# A helical minibinder on a Massilia host attachment protein

The binder covered a patch of the Massilia host attachment protein where a loop carrying charged and aromatic side chains runs into a helix. All structures here were computed, and every gain, loss or tie is an estimate rather than a measurement.

Target, possibly a single domain: MREKRMQTTWVIAADSSRARIFELEQDTSHLLEIEDMVNPEGRQTEREIEANQQHDVEMFSKQLGHYIDKACVEHRFDALTVIAPPKFLGLIRENLSDQSRRAVQEEIPKDIAWFEGHQIEEYLKARPH

Starting binder: GFEGYTDAEIIAILREALIKLVIYADQRGDEDTVQLTIRLANAARTPEQYLAAVNEVIRKIQQ

The predicted pose of the binder on its target:
Amino acid sequence: MREKRMQTTWVIAADSSRARIFELEQDTSHLLEIEDMVNPEGRQTEREIEANQQHDVEMFSKQLGHYIDKACVEHRFDALTVIAPPKFLGLIRENLSDQSRRAVQEEIPKDIAWFEGHQIEEYLKARPH
Amino acid sequence: GFEGYTDAEIIAILREALIKLVIYADQRGDEDTVQLTIRLANAARTPEQYLAAVNEVIRKIQQ
């Protein structure tokens, strides 16, 4: 049997109100949306989150972390790219298992979860590395 | 112009412009403009607010 060197990479674009999970299609570099989680109570700026210390935002980060950890145990991805505003990125990291954290290959501290999927693709392709 | 477009269609066009401005500024390493653009995009609600945001970002890029 030929050995495959492909990895399944997930891209997570999230903020305190929304988390978008994509699988990166290796041949085309297109993002296929797998999941779209919404937290209506989390519609706050980074400044508002810091000032208010909102329980709903912390619970949303735990929900997302649990989803990612479950997917990790189920071998649904080999690698993660996580895109989130700096404070929420820290919350995600705190709520990941060691195994999931080791799968994170890139963290991008930007609030772009509001982009359409193809615009997230454009952003990732255009970034200086 | 925007004649014949709904508010939602106008907002979609202007949001795409803001997204391209984020990408443009990020490629230049202009983090101040990146953060300004994201902040304005998140605060805008009406077509007029989105247009004002685009114009403010363009002015910042030009000077």

The binder's first helix lay across target Trp114, Phe115 and the helix bearing Gln119, Glu122 and Tyr123. Its second helix faced target Lys110, Asp111 and Trp114. Each step modified the incumbent, the best design so far, and was compared with it.

## The first helix

Step 1, Ile19Phe, was predicted to be tolerated, with no clear gain, so Ile19 stayed. The ring kept isoleucine's packing on target Phe115 and Gln119 but traded Trp114 for Glu122, which binder Ile23 stopped touching.

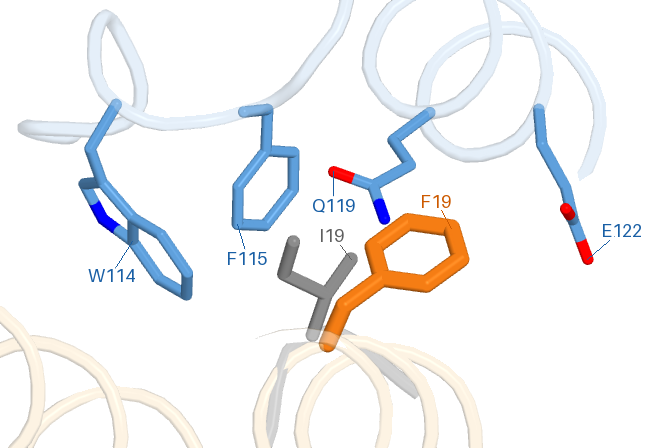
Ile19Phe with target Trp114, Phe115, Gln119 and Glu122, the old side chain in gray, the new in orange and target residues in blue. Dashes in these pictures mark polar contacts in a single prediction; some don't hold up in repeat predictions, and the text doesn't count them.

In step 2, Arg15Leu lowered predicted affinity and was dropped. Arginine had rested against target Trp114, whereas the leucine variant could not be placed reliably. A shorter, purely hydrophobic side chain apparently could not substitute.

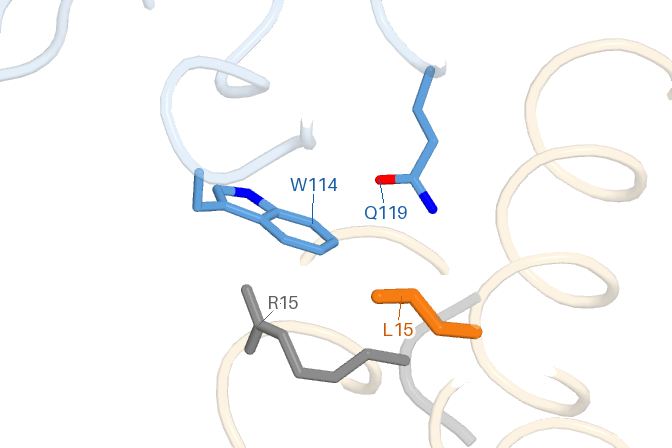
Arg15Leu with target Trp114 and Gln119.

Step 3 paired Glu16Lys with Ile23Tyr and came out behind in the prediction. Glu16 had only grazed target Gln119, while Ile23 had packed against Glu122 and Tyr123. The variant's placement was uncertain, and neither the charge reversal nor the added bulk could be blamed alone.

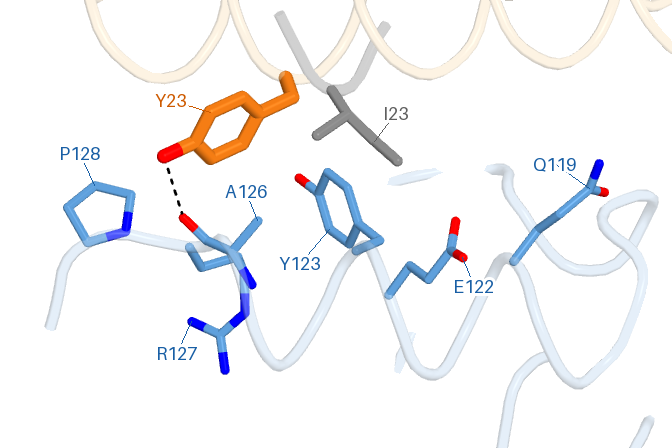
Ile23Tyr with target Gln119, Glu122, Tyr123, Ala126, Arg127 and Pro128.

Ile19Lys, in step 4, was predicted to diminish binding and was rejected. The model found no dependable arrangement, plausibly because a charge had replaced the hydrocarbon covering target Trp114 and Phe115.

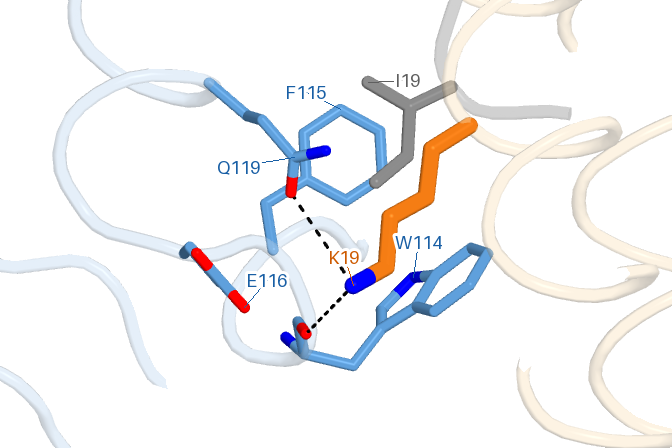
Ile19Lys with target Trp114, Phe115, Glu116 and Gln119.

## Both helices and the target loop

In step 5, Asn42Gln raised predicted affinity and entered the incumbent. Asparagine had hydrogen-bonded to target Asp111, while the longer glutamine reached Trp114. Binder Arg45 also no longer sat near target Arg43 in this model, possibly easing repulsion.

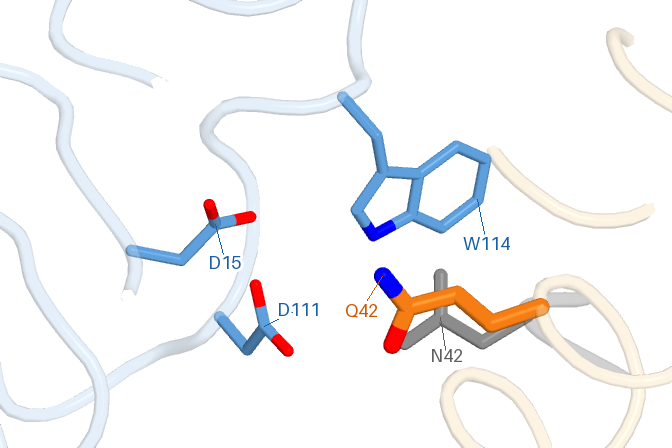
Asn42Gln with target Asp15, Asp111 and Trp114.

Step 6 combined Ile23Met with the reversal Gln42Asn and was inferior by the score. Ile23 and Gln42 had packed on the target's helix and Trp114, respectively, but their replacements yielded no trustworthy complex. Undoing step 5 might alone have explained the loss, leaving methionine's effect unknown.

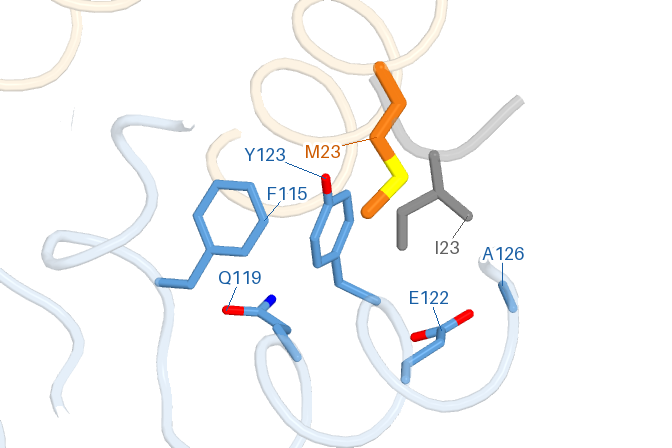
Ile23Met with target Phe115, Gln119, Glu122, Tyr123 and Ala126.

Step 7, Ile38Ser, was predicted to boost binding and was kept. Isoleucine had leaned on target Asp111, whereas serine sat against Trp114. Binder Lys20 lost a salt bridge to target Glu122, and binder Asp26 and Val34 lost packing, so the contacts did not readily explain the gain. A small polar group may better suit the neighboring aspartate.

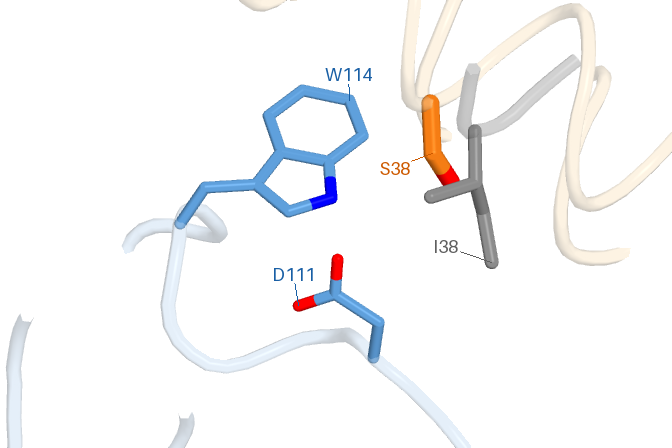
Ile38Ser with target Asp111 and Trp114.

In step 8, Ile23Val with Ser38Phe fell far behind in the prediction. No convincing model replaced the packing of Ile23 on the target's helix and Ser38 on its Trp114. Crowding at position 38 was plausible, although the shortened side chain at 23 could have contributed.

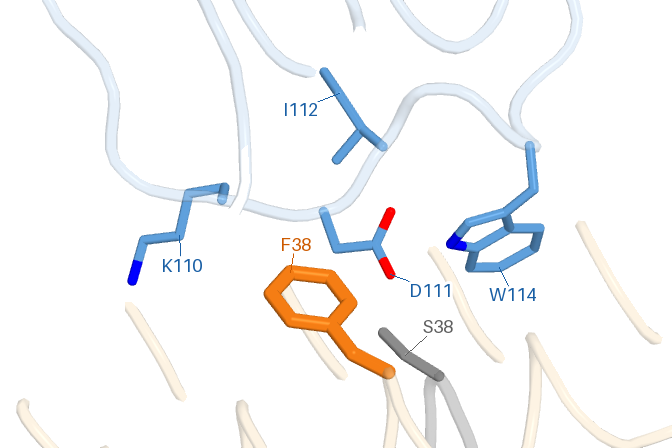
Ser38Phe with target Lys110, Asp111, Ile112 and Trp114.

Gln42Tyr, step 9, was predicted to be damaging and was discarded. The ring left target Trp114 and merely brushed Ser17, Arg43, Gln44 and Thr45. Binder Asp26 regained target Tyr123, but binder Ser38 also lost Trp114, suggesting that tyrosine fitted poorly beside the tryptophan.

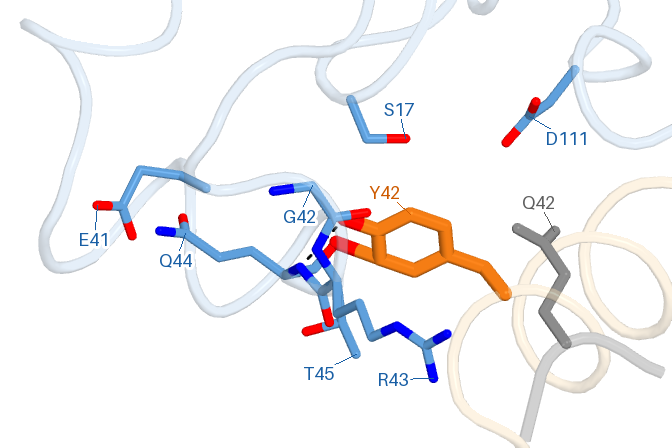
Gln42Tyr with target Ser17, Glu41, Gly42, Arg43, Gln44, Thr45 and Asp111.

## Around the target's aromatic residues

Step 10 repeated Ile19Phe, which came out ahead in the prediction and was adopted. The ring again exchanged target Trp114 for Glu122 while keeping Phe115 and Gln119. Unlike in step 1, the binder now carried Ser38 and Gln42, whose hold on Trp114 may have made that exchange affordable.

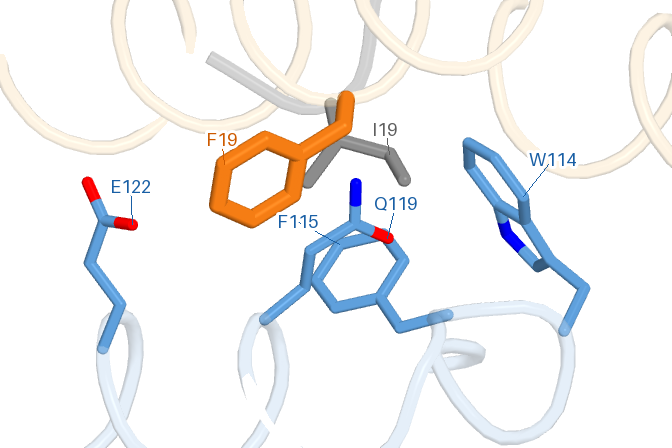
Ile19Phe with target Trp114, Phe115, Gln119 and Glu122.

In step 11, Glu31Tyr with Ala41Tyr gave a much lower predicted affinity and was rejected. Position 31 swapped a salt bridge to target Lys110 for simple packing. Tyr41 kept alanine's contact with target Trp114, added Phe115 and hydrogen-bonded to Gln119. However, the binder shifted, and its Arg15 and Ser38 lost their hydrogen bonds to Trp114. New salt bridges to target Glu116 and Glu122 apparently did not compensate, and the two substitutions' effects could not be separated.

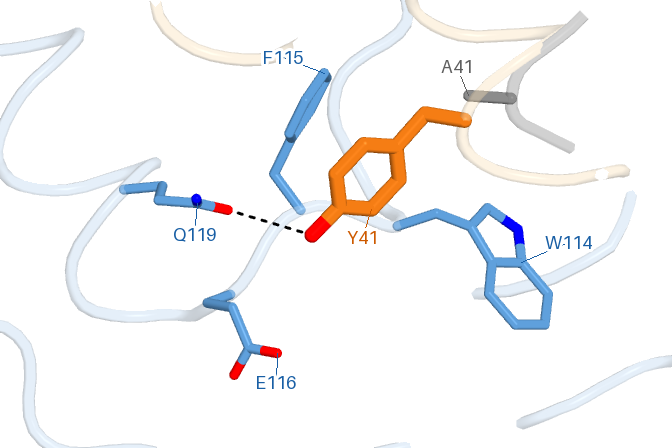
Ala41Tyr with target Trp114, Phe115, Glu116 and Gln119.

Step 12, Ser38Arg, was predicted to diminish binding sharply, so serine stayed. In the incumbent it nestled against target Asp111 and Trp114, hydrogen-bonding to the former's backbone and to the tryptophan. Arginine left the complex poorly defined, probably being too large despite the nearby negative charge.

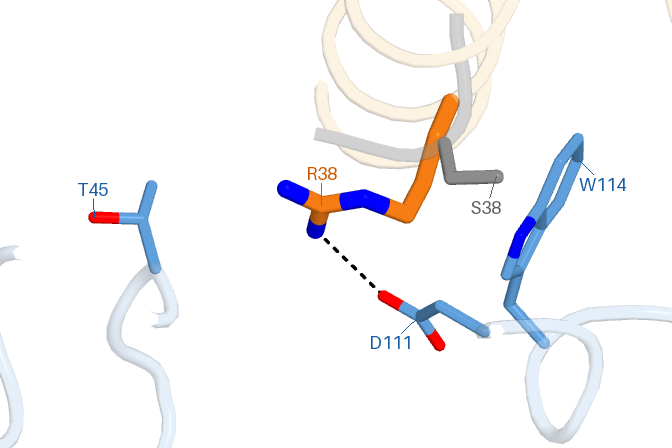
Ser38Arg with target Thr45, Asp111 and Trp114.

Asp26Tyr, in step 13, was far inferior by the score and was dropped. Aspartate had by now formed a salt bridge with target Lys110, whereas tyrosine lay against Tyr123, Arg127 and Pro128. Binder Ile23 also gained target Ala126, yet the charge pair seemed worth more than this extra packing.

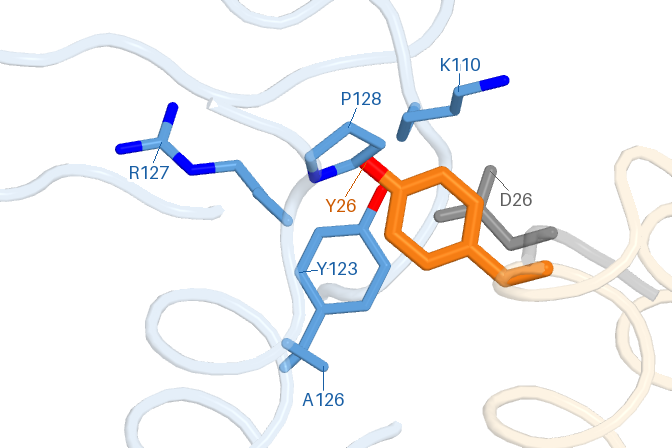
Asp26Tyr with target Lys110, Tyr123, Ala126, Arg127 and Pro128.

Step 14 joined Tyr5Lys with Val22Tyr, a pair predicted to be advantageous, and both were carried forward. Position 5, in a binder loop, made no lasting target contact either way. Tyr22 kept valine's packing on target Trp114 and Phe115 and extended it to Ile112. Binder Arg15 gained a salt bridge to target Glu116, and binder Thr37 took over from Ser38 in packing on Trp114. Fuller hydrophobic coverage was a plausible cause, but neither substitution was tested alone.

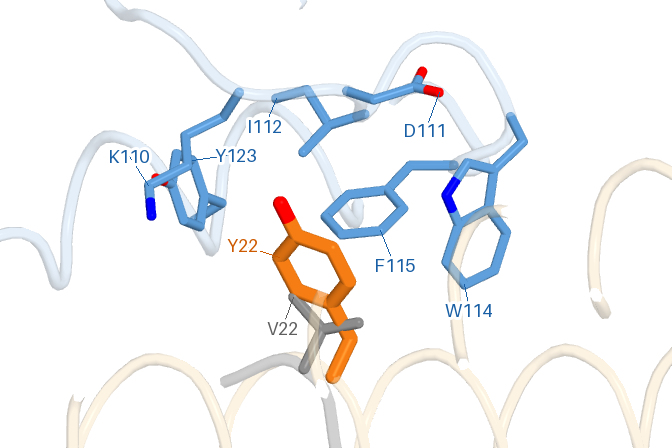
Val22Tyr with target Lys110, Asp111, Ile112, Trp114, Phe115 and Tyr123.

## Along the first helix and outside the contact surface

In step 15, Ile23Phe left predicted affinity essentially unchanged, and isoleucine was retained. The side chain moved from target Tyr123 to Ala126. Binder Asp26 picked up Tyr123 and binder Ser38 gained a hydrogen bond to target Asp111, so gains and losses may have balanced.

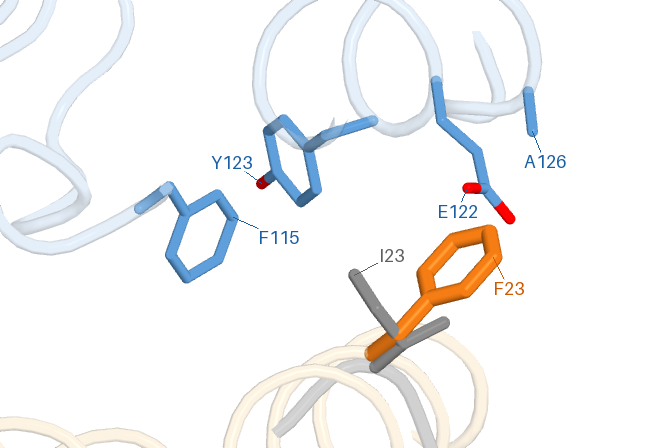
Ile23Phe with target Phe115, Glu122, Tyr123 and Ala126.

Arg15Lys, step 16, came out behind in the prediction and was not kept. Lysine preserved the salt bridge to target Glu116 but lost the hydrogen bond to Trp114's backbone. With step 2, this suggested that arginine's broad guanidinium group offered more than charge.

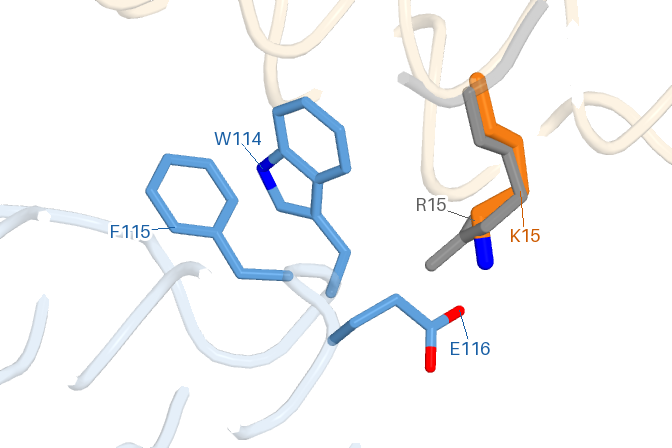
Arg15Lys with target Trp114, Phe115 and Glu116.

Step 17, Leu18Ile, was predicted to be damaging, so leucine remained. Both isomers packed on target Trp114, but binder Thr37 lost that contact, and binder Ser38 exchanged its bond to target Asp111's backbone for another to the same residue. Binder Glu16 gained a hydrogen bond to target His118 while approaching the like-charged Glu122. Branching nearer the backbone may have disturbed the fit.

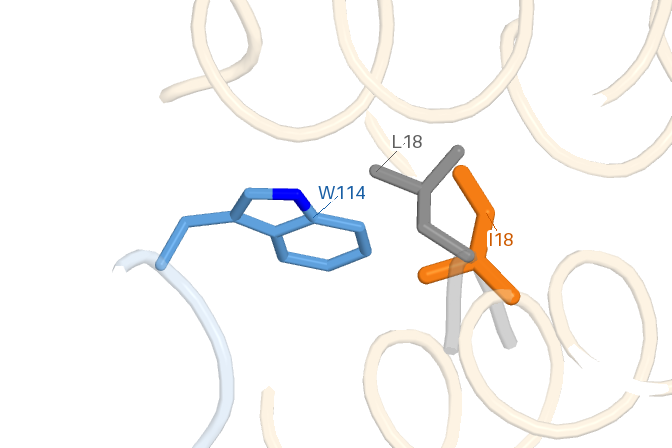
Leu18Ile with target Trp114.

In step 18, Gln27Ala with Asn55Glu was about level by the score and was not adopted. Neither position, in the binder's first and third helices, touched the target consistently before or after, which fitted the neutral result.

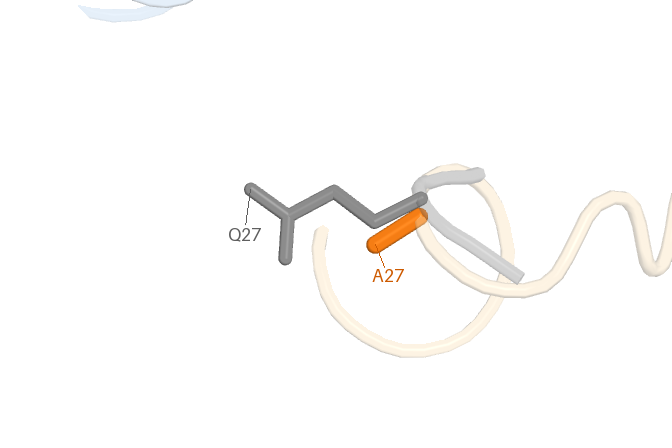
Gln27Ala, with no target residue close enough to draw.

## The interface as a whole

The best design came from step 14 and carried Tyr5Lys, Ile19Phe, Val22Tyr, Ile38Ser and Asn42Gln. It was far superior to the start by the score, and its interface was modelled with confidence.

Final binder: GFEGKTDAEIIAILREALFKLYIYADQRGDEDTVQLTSRLAQAARTPEQYLAAVNEVIRKIQQ

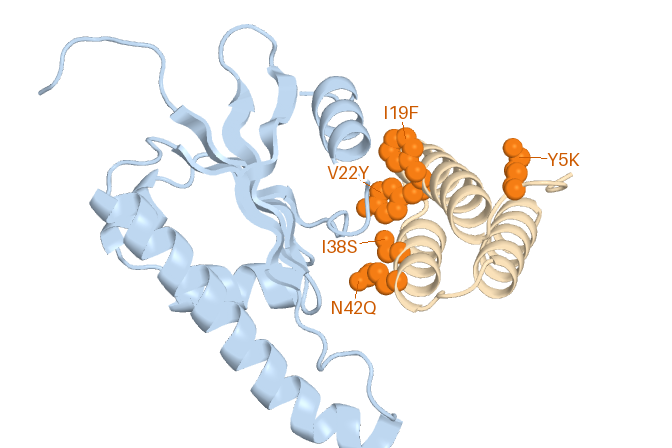
The final complex, with the target pale blue, the binder pale orange and side chains differing from the start as orange spheres.

The predictions favored a binder that enclosed target Trp114, using Leu18, Tyr22, Thr37, Ala41 and Gln42 for packing. They favored arginine at 15, bonding to that tryptophan's backbone and target Glu116, and a small hydroxyl side chain at 38, bridging target Asp111 and Trp114. Aromatic rings at 19 and 22 covered target Phe115, although the first helped only in a later background and the second arrived with another substitution. Isoleucine or phenylalanine served at 23, while the acidic Asp26 and Glu31 paired with target Lys110.

The predictions disfavored lysine at 19, leucine or lysine at 15, isoleucine at 18, arginine at 38 and tyrosine at 26 or 42. Phenylalanine at 38 and tyrosines at 31 and 41 were also suspect, though tested only in pairs. Extra packing was generally a poor trade when it displaced the hydrogen bonds and salt bridges along the target's loop.